# Side-chain swaps in a nanobody against a BrnT family toxin

The starting design was a 121-residue nanobody (VHH), modelled against a BrnT family toxin from Synechococcales with its CDR3 loop lying along a target strand.

Target sequence: MLPLLPFEFEWDDNKCQRTLQDRGFDFGFASQAFSDPEAFRERDTRLEHGEDRVRLYGQIQKKFVVVFYIERQGRLRIISTRRANSREIQAHRQRRTNASDA

Starting nanobody: QVQLVESGGGLVQAGGSLRLSCAASGFTVSDYIMHWYRQAPGKEREWVAAIYAGDGSTHYADSVKGRFTISRDNAKNTVYLQMNSLKPEDTAVYYCNVIAYISRTRAAMYWGQGTQVTVSA

Predicted structure:
């Protein structure tokens, strides 16, 4: 378990408002997924200088969400978010199950 | 202004009990996931328990399951950690934590000042 640093979260206002309109929750709500103690992170392993793209799967209340973000200089920039679909939950579980029985 | 104030720590013998409080202001505790963390001397801060927004479902670290209970009192805007069957290994500073809005386009992680729990053998 990694220690939680005092991160600040930021996002584009227009994208956030569109997400609220389209999906019924915004990036401020979605940031709560970073507090989920069972949150799972998938980091893009491709070489990209200065920007690591991360996908976080987390639960907020009864919603399971996917949050796409970039880590930069002690801040987390939320790029997009949506509800996880059952395939994404299954793919996450299958990836964990497919790991060797270590 | 978001504020978290922990209290209720102290010195207790192993096997004893304590209840920690986290009084919150600047936000409504039932709207956010609220956490307890702890940090023992020389160790990294570790997660202890969470209470989820809305229905208040709870989750615990394996090391405290069955001994600790997180709860909240919405009228007092306060989160609690009931700690039973305390062990010397539970000795730590306990912190409550939330991620809450700063502004329309920003949020931040907030911590309280912490409350010391010391469990003697």
């Amino acid at each position: 378990m990694l220690p939680l640093l005092p991160f600040e979260f930021e996002w584009d206002d227009n994208k956030c408002q569109r997400t609220l309109q389209d999906r019924g929750f915004d990036f401020g709500f979605a940031s709560q997924a970073f507090s989920d103690p069972e949150a799972f992170r998938e980091r893009d392993t491709r070489l990209e200088h200065g920007e690591d793209r991360v996908r976080l799967y987390g639960q907020i209340q009864k919603k399971f969400v996917v949050v796409f973000y970039i880590e930069r200089q002690g801040r987390l920039r939320i790029i997009s978010t949506r509800r996880a679909n059952s395939r994404e939950i299954q793919a996450h579980r299958q990836r964990r199950t497919n790991a060797s029985d270590a | 202004q978001v504020q978290l104030v922990e209290s209720g720590g102290g010195l207790v013998q192993a096997g004893g009990s304590l209840r920690l409080s986290c009084a919150a202001s600047g936000f409504t505790v039932s709207d956010y996931i609220m956490h307890w963390y702890r940090q023992a001397p020389g160790k990294e801060r570790e997660w202890v328990a969470a209470i989820y927004a809305g229905d208040g479902s709870t989750h615990y670290a394996d090391s405290v399951k069955g001994r600790f209970t997180i709860s909240r009192d919405n009228a007092k805007n306060t989160v609690y950690l009931q700690m039973n069957s305390l062990k010397p290994e539970d000795t730590a500073v306990y912190y409550c934590n939330v991620i809450a809005y700063i502004s329309r386009t920003r949020a931040a992680m907030y911590w309280g000042q912490g409350t010391q729990v010391t469990v003697s053998a």

Numbering is sequential along each chain and follows no antibody scheme. All structures and binding changes here were predicted by computation, not observed in experiments.

In CDR3, Thr105, Ala107 and Met109 paired backbone to backbone with target Trp11, Phe9 and Phe7. Beside them, binder Arg104 and Arg106 formed salt bridges with target Asp13 and Glu8, while Ile99 rested against target Phe9, Phe34 and Ser35. CDR1 met the target helix carrying Gln32 and Ser35. CDR2 and framework Trp47 covered target Pro37, with CDR2 also reaching Gln61. This design was the first lead, and each mutant was built on the current lead, the best design up to that point.

Mutant 1. Tyr101Phe + Arg104Asn + Thr105Tyr altered CDR3. Tyr101 had hydrogen-bonded to target Asp26 and touched Trp11 and Gly28, while Arg104 and Thr105 had engaged target Trp11 and Asp13. The combination was predicted to destabilize the complex greatly, and no reliable pose emerged. Losing a hydroxyl, losing a positive charge or adding bulk could each have contributed.

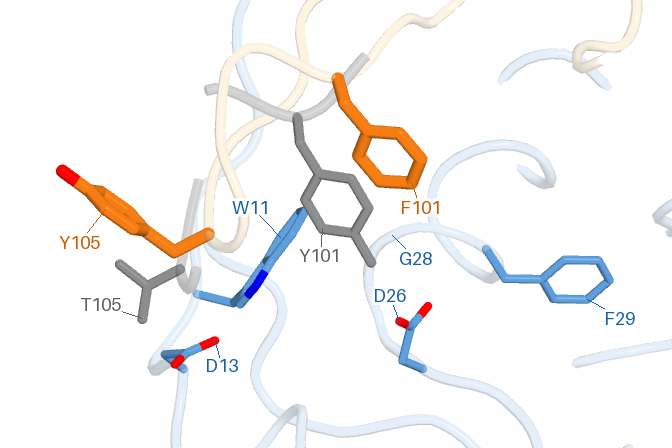
Tyr101Phe and Thr105Tyr near target Trp11, Asp13 and Asp26, with old side chains gray, new ones orange and target residues blue. These views use one predicted model apiece and draw its polar contacts as dashes; the discussion ignores those that don't recur across predictions.

Mutant 2. Ala107Gly removed a CDR3 methyl group that had rested against target Phe9 and Trp11. This was predicted to destabilize the complex. Glycine kept the backbone bond to Phe9 but lost the packing, and binder Ile99 lost its hydrogen bond to target Gln32. The methyl probably filled a small space by the aromatic rings, and glycine's flexibility may also have loosened the strand.

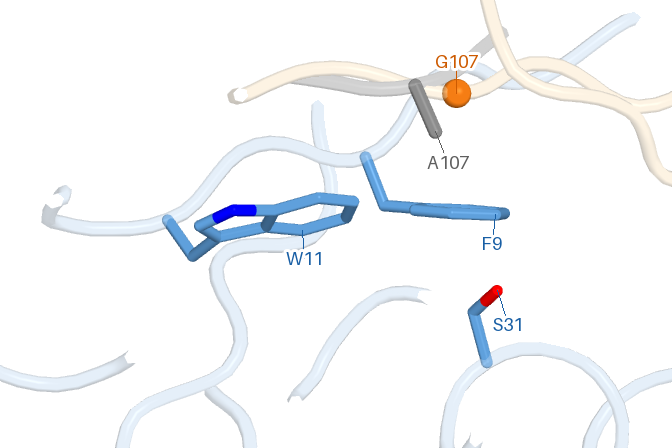
Ala107Gly beside target Phe9, Trp11 and Ser31.

Mutant 3. Ile33Leu + Tyr101Phe + Arg104Asn changed a CDR1 residue lying against target Gln32 and Ser35, along with the CDR3 partners of target Asp26 and Asp13. A large destabilization was predicted. The nanobody could not be placed with confidence. The swaps shared with mutant 1 suggested that polar contacts to these aspartates mattered, although neither swap was isolated.

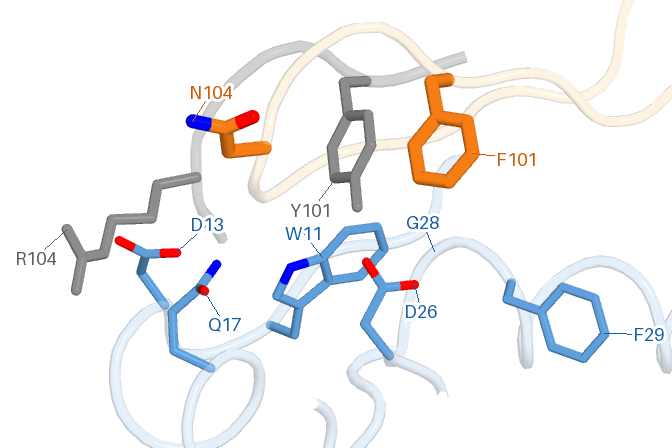
Tyr101Phe and Arg104Asn near target Trp11, Asp13 and Asp26.

Mutant 4. Thr105Asp replaced the CDR3 threonine that had paired with the backbone of target Trp11 and leaned on Trp11 and Asp13. The swap was predicted to destabilize the complex and left the pose uncertain. Aspartate favors extended strands less than threonine does, which may have weakened the pairing, and its charge could also have repelled target Asp13.

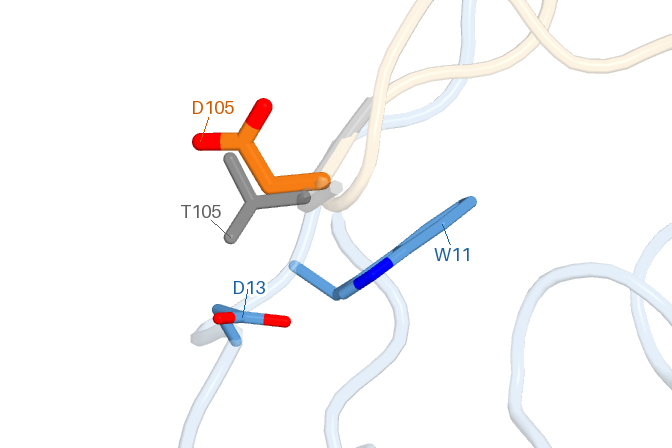
Thr105Asp beside target Trp11 and Asp13.

Mutant 5. His35Phe + Ala53Leu + Asn97Met put a swap in each CDR. His35 had hydrogen-bonded to the backbone of target Ser35, Ala53 had touched target Gln61, and Asn97 had only grazed Ser35. Predicted stability was essentially unchanged, so the starting design remained the current lead. Phe35 lay against target Ser35 without the hydrogen bond, Leu53 found no lasting partner, and Met97 stayed marginal. A new contact between binder Ile33 and target Ile60 may have offset the losses.

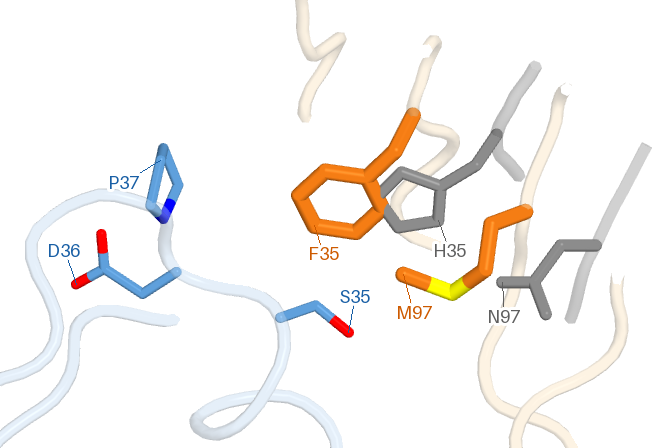
His35Phe and Asn97Met near target Ser35, Asp36 and Pro37.

Mutant 6. Arg106Leu replaced a CDR3 arginine that had formed a salt bridge with target Glu8 and lain against Glu10, close to the like charge of target Arg75. It was predicted to destabilize the complex severely. No dependable pose was found, but attraction to the glutamates had probably outweighed any repulsion from Arg75, and leucine could not supply it.

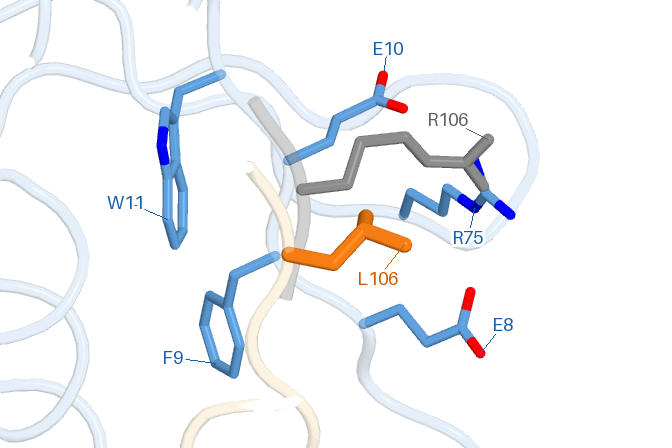
Arg106Leu among target Glu8, Glu10 and Arg75.

Mutant 7. Ile33Val shortened the CDR1 side chain touching target Gln32 and Ser35. The predicted effect was neutral, and the swap was not kept. Valine retained the backbone hydrogen bond and packing with Gln32 but no longer reached Ser35, suggesting that this contact contributed little.

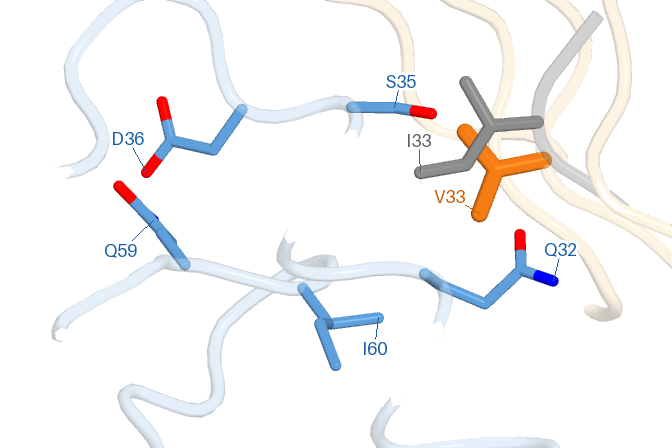
Ile33Val near target Gln32, Ser35 and Ile60.

Mutant 8. Thr105Leu put a larger, nonpolar residue at the CDR3 position paired with target Trp11 and touching Asp13. The complex was predicted to be destabilized. Leucine held no persistent contact, and the hydrogen bonds from binder Ile99 to target Gln32 and from binder Tyr101 to target Asp26 disappeared. Threonine's compact, beta-branched shape may have helped seat the whole loop.

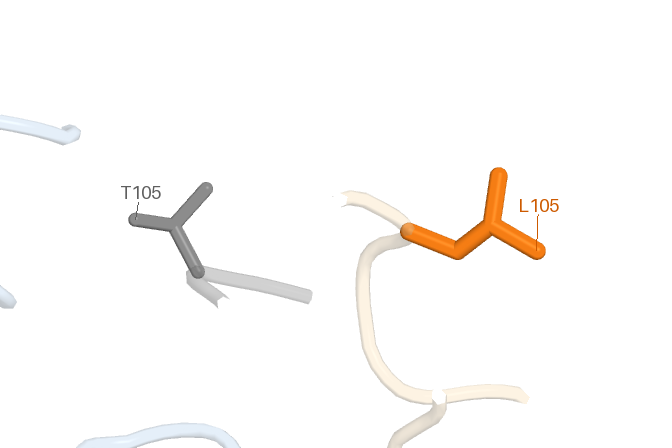
Thr105Leu, with the old binder laid onto the new pose and no target residue close enough to draw.

Mutant 9. Arg104Glu reversed the charge of the CDR3 residue that had bridged to target Asp13 and bonded through its backbone to Trp11. The reversal was predicted to destabilize the complex. The pose was unresolved, though loss of the attraction to Asp13 was a plausible cause.

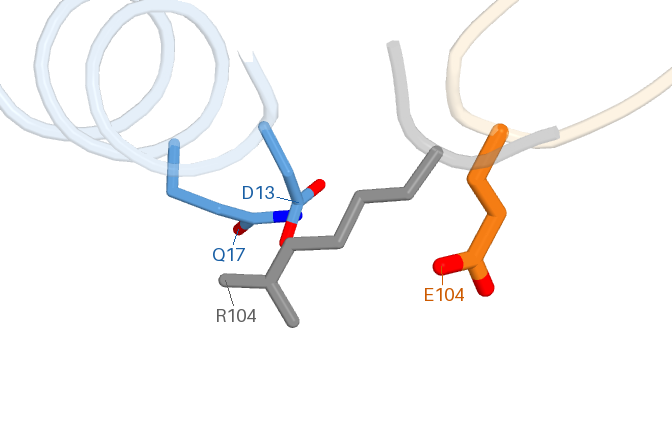
Arg104Glu beside target Asp13 and Gln17.

Mutant 10. Asp55Tyr placed an aromatic ring at a CDR2 position that had only brushed target Lys62. Predicted stability stayed about level, and the current lead was retained. Tyrosine lay against target Gln61 and Lys62 and hydrogen-bonded to the Gln61 backbone, while binder Ile99 lost touch with target Ser35. Extra contacts at this edge apparently brought no net benefit.

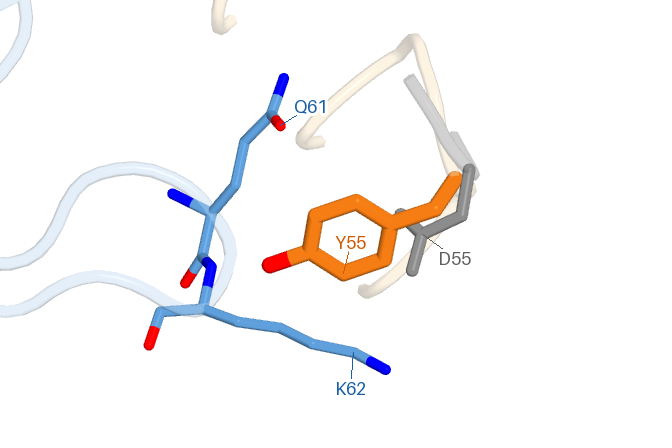
Asp55Tyr beside target Gln61 and Lys62.

Mutant 11. Ile33Asn introduced an amide in CDR1, where isoleucine had touched target Gln32 and Ser35 and made a backbone hydrogen bond to Gln32. This swap was predicted to stabilize the complex, and the mutant became the current lead. Asn33 only skimmed target Gln32, Ile60 and Gln61. However, binder Ile99 gained packing against target Ser31 and Gln32, and the backbone of binder Ala53 bonded to target Gln61, while binder Tyr32, His35 and Tyr52 gave up contacts. The benefit may have come from this resettling of the neighbors.

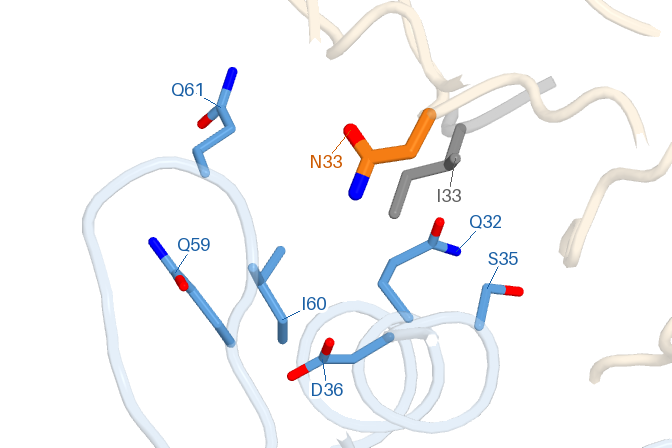
Ile33Asn among target Gln32, Ser35, Ile60 and Gln61.

Mutant 12. Thr105Lys, made on the Asn33 lead, put a positive charge where the CDR3 threonine had met target Trp11 and Asp13. It was predicted to destabilize the complex greatly. Lysine kept the backbone pairing and packing but formed no salt bridge with Asp13, and binder Ile99 lost its packing against target Gln32. These modest changes did not explain so large an effect.

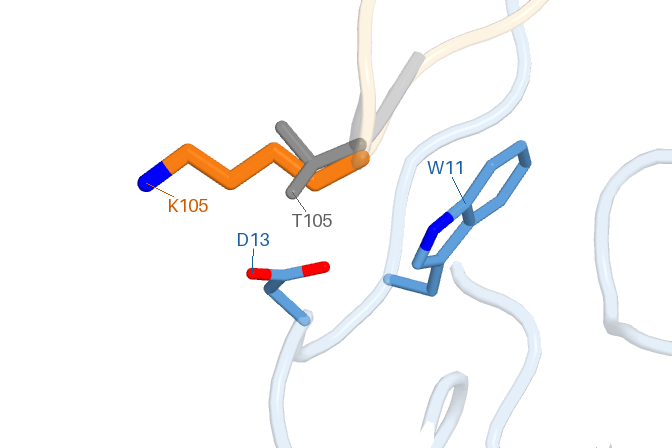
Thr105Lys beside target Trp11 and Asp13.

Mutant 13. Tyr32Asp + Asp55Gly + Ala107Tyr spanned all three CDRs. Binder Tyr32 and Asp55 had made glancing contact with target Gln32 and Gln61, respectively, whereas Ala107 had sat against target Phe9 and Trp11. Strong destabilization was predicted, with no trustworthy pose. Tyrosine may have been too large for the alanine's space, but the other swaps could not be excluded as causes.

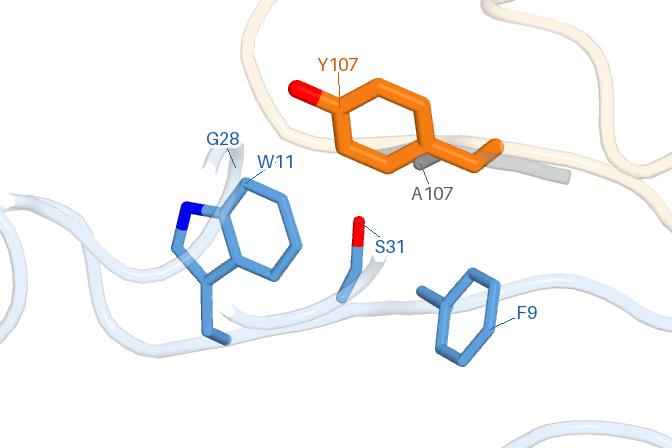
Ala107Tyr near target Phe9, Trp11, Gly28 and Ser31.

Mutant 14. Arg104Leu exchanged the CDR3 partner of target Asp13 for an uncharged side chain. The prediction was a destabilized complex. The backbone bond to target Trp11 survived, but the salt bridge and packing with Asp13 did not. Together with Arg104Glu, this suggested that the positive side chain mattered beyond its backbone contact.

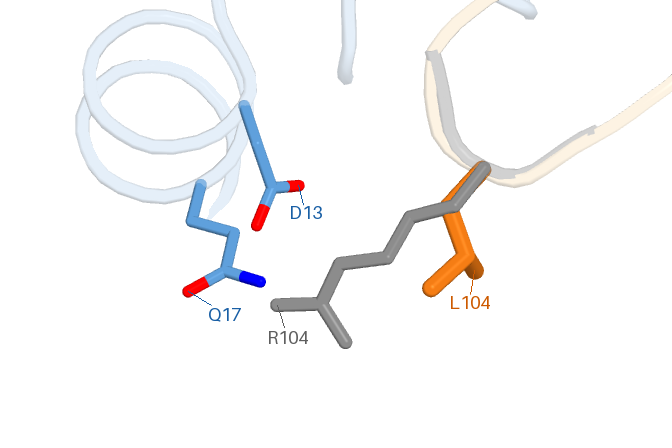
Arg104Leu beside target Asp13 and Gln17.

Mutant 15. Tyr101Pro replaced the CDR3 ring that had covered target Trp11 and Gly28 and hydrogen-bonded to Asp26. It was predicted to destabilize the complex. Proline made no sustained contact, and binder Ala53 and Ala108 lost their contacts with target Gln61 and Glu8. Proline probably lacked the reach and polar group to engage Asp26, and it may also have constrained the loop.

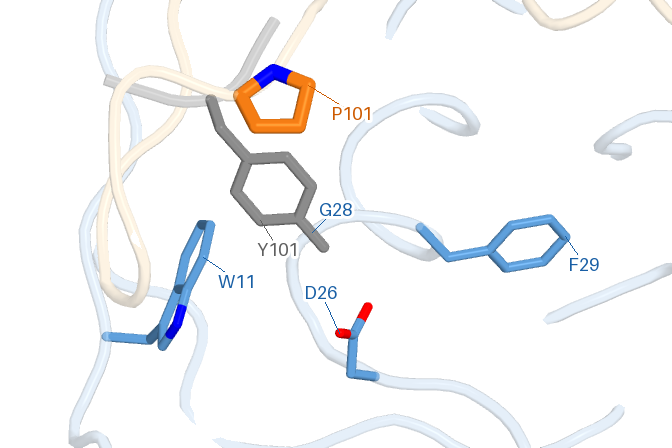
Tyr101Pro near target Trp11, Asp26 and Gly28.

Mutant 16. Met109Val changed the end of the paired CDR3 segment, where methionine had touched target Phe7 and bonded to its backbone. Valine was predicted to stabilize the complex and joined Asn33 in the current lead. It preserved the backbone bond and nestled against target Leu5, Pro6, Phe7 and Phe9, while framework Trp111 gained contact with Leu5. A compact, strand-favoring side chain probably suited this hydrophobic patch, even though binder Ile99 and Ala108 lost some packing.

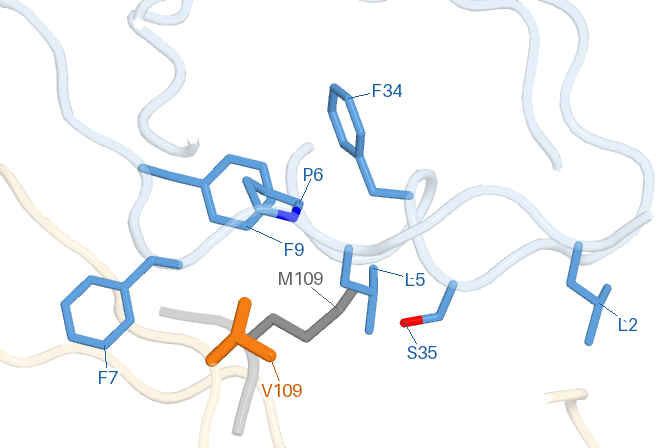
Met109Val among target Leu5, Pro6, Phe7 and Phe9.

Mutant 17. Ala53Gly + Asp55Phe + Tyr101Arg altered CDR2 and CDR3. In the current lead, Ala53 had no stable partner, Asp55 hydrogen-bonded to target Gln61, and Tyr101 met target Trp11, Gly28 and Asp26. The set was predicted to destabilize the complex sharply. Gly53 grazed target Gln61, Phe55 rested on Lys62, and Arg101 formed a salt bridge with Asp26 without the former ring's packing. Contacts around target Gln32 also shifted, with binder Ile99 losing its hold there. That shift or the lost Asp55 bond may have been costly, but no swap was isolated.

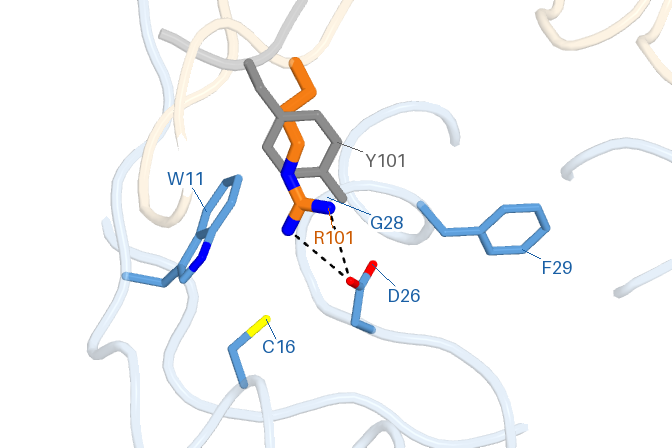
Tyr101Arg near target Trp11, Cys16 and Asp26.

Mutant 18. Ala100Val enlarged a CDR3 residue that had no regular contact with the target. It was predicted to leave stability much the same and was not carried forward. Valine likewise stayed off the interface. Binder Tyr101 gained a hydrogen bond to the backbone of target Phe29, perhaps balancing contacts that binder Ile99 lost at target Ser31 and Gln32.

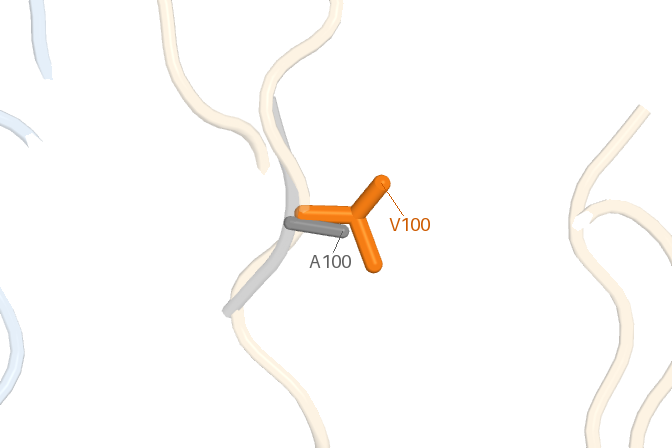
Ala100Val, with no target residue close enough to draw.

Mutant 19. Tyr32Gln + Ala100Val + Tyr101Arg changed CDR1 and CDR3. Of the old residues, only Tyr101 had consistently touched the target, at Trp11, Gly28 and Asp26. The combination was predicted to stabilize the complex and became the current lead. Binder Gln32 and Val100 made no lasting contacts, while Arg101 formed a salt bridge with target Asp26. That bridge may have helped, but it had also appeared in mutant 17, and Ala100Val alone had been neutral. The gain could be assigned only to the set.

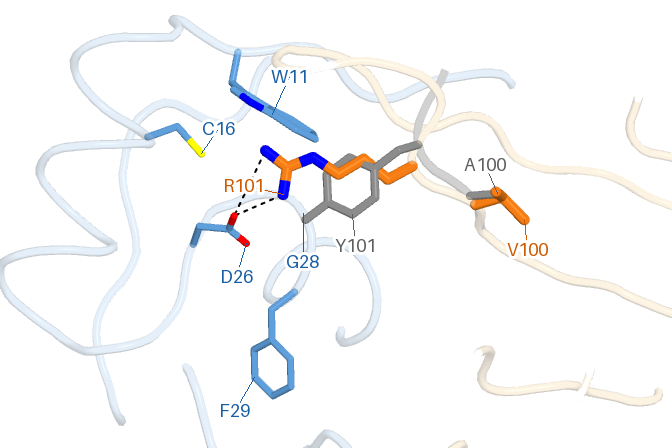
Tyr101Arg and Ala100Val, shown with target Trp11, Asp26 and Gly28.

Mutant 19 was the best design overall. It carried Tyr32Gln + Ile33Asn + Ala100Val + Tyr101Arg + Met109Val and was predicted to form a far more stable complex than the starting design, with a confidently modelled interface.

Final nanobody: QVQLVESGGGLVQAGGSLRLSCAASGFTVSDQNMHWYRQAPGKEREWVAAIYAGDGSTHYADSVKGRFTISRDNAKNTVYLQMNSLKPEDTAVYYCNVIVRISRTRAAVYWGQGTQVTVSA

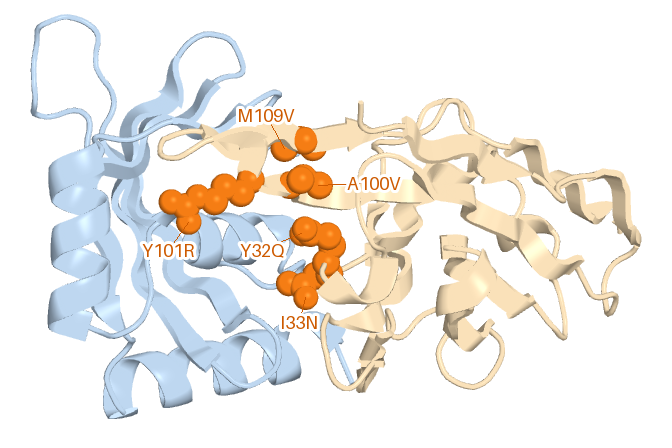
The final complex, with the target pale blue, the binder pale orange and side chains that differ from the start as orange spheres.

Against this target, the predictions favored an extended CDR3 paired with the backbone of target Phe7, Phe9 and Trp11. Compact side chains suited that pairing: binder Thr105, Ala107 against the aromatic rings, and Val109 in the hydrophobic patch by target Leu5. Binder Arg104 and Arg106 supplied positive charge opposite target Asp13 and Glu8. Position 101 appeared to need a long hydrogen-bond donor for target Asp26, either tyrosine or, with suitable accompanying swaps, arginine.

Around this core, the predictions preferred asparagine to isoleucine at binder position 33. In the final model it hydrogen-bonded to target Gln32, which binder Ile99 also engaged along with target Phe9 and Ser31. Binder Tyr52, Asp55 and Ser57 met target Gln61, and binder His35 and Trp47 covered target Ser35 and Pro37, although most of these supporting contacts were never tested singly.

The predictions disfavored removing the charge at binder position 104 or 106, replacing Thr105 with an acidic, basic or larger nonpolar residue, and placing glycine at 107 or proline at 101. Bulk at 107 was suspect but was tried only in combination, and larger side chains at CDR2 positions 53 and 55 brought no predicted gain.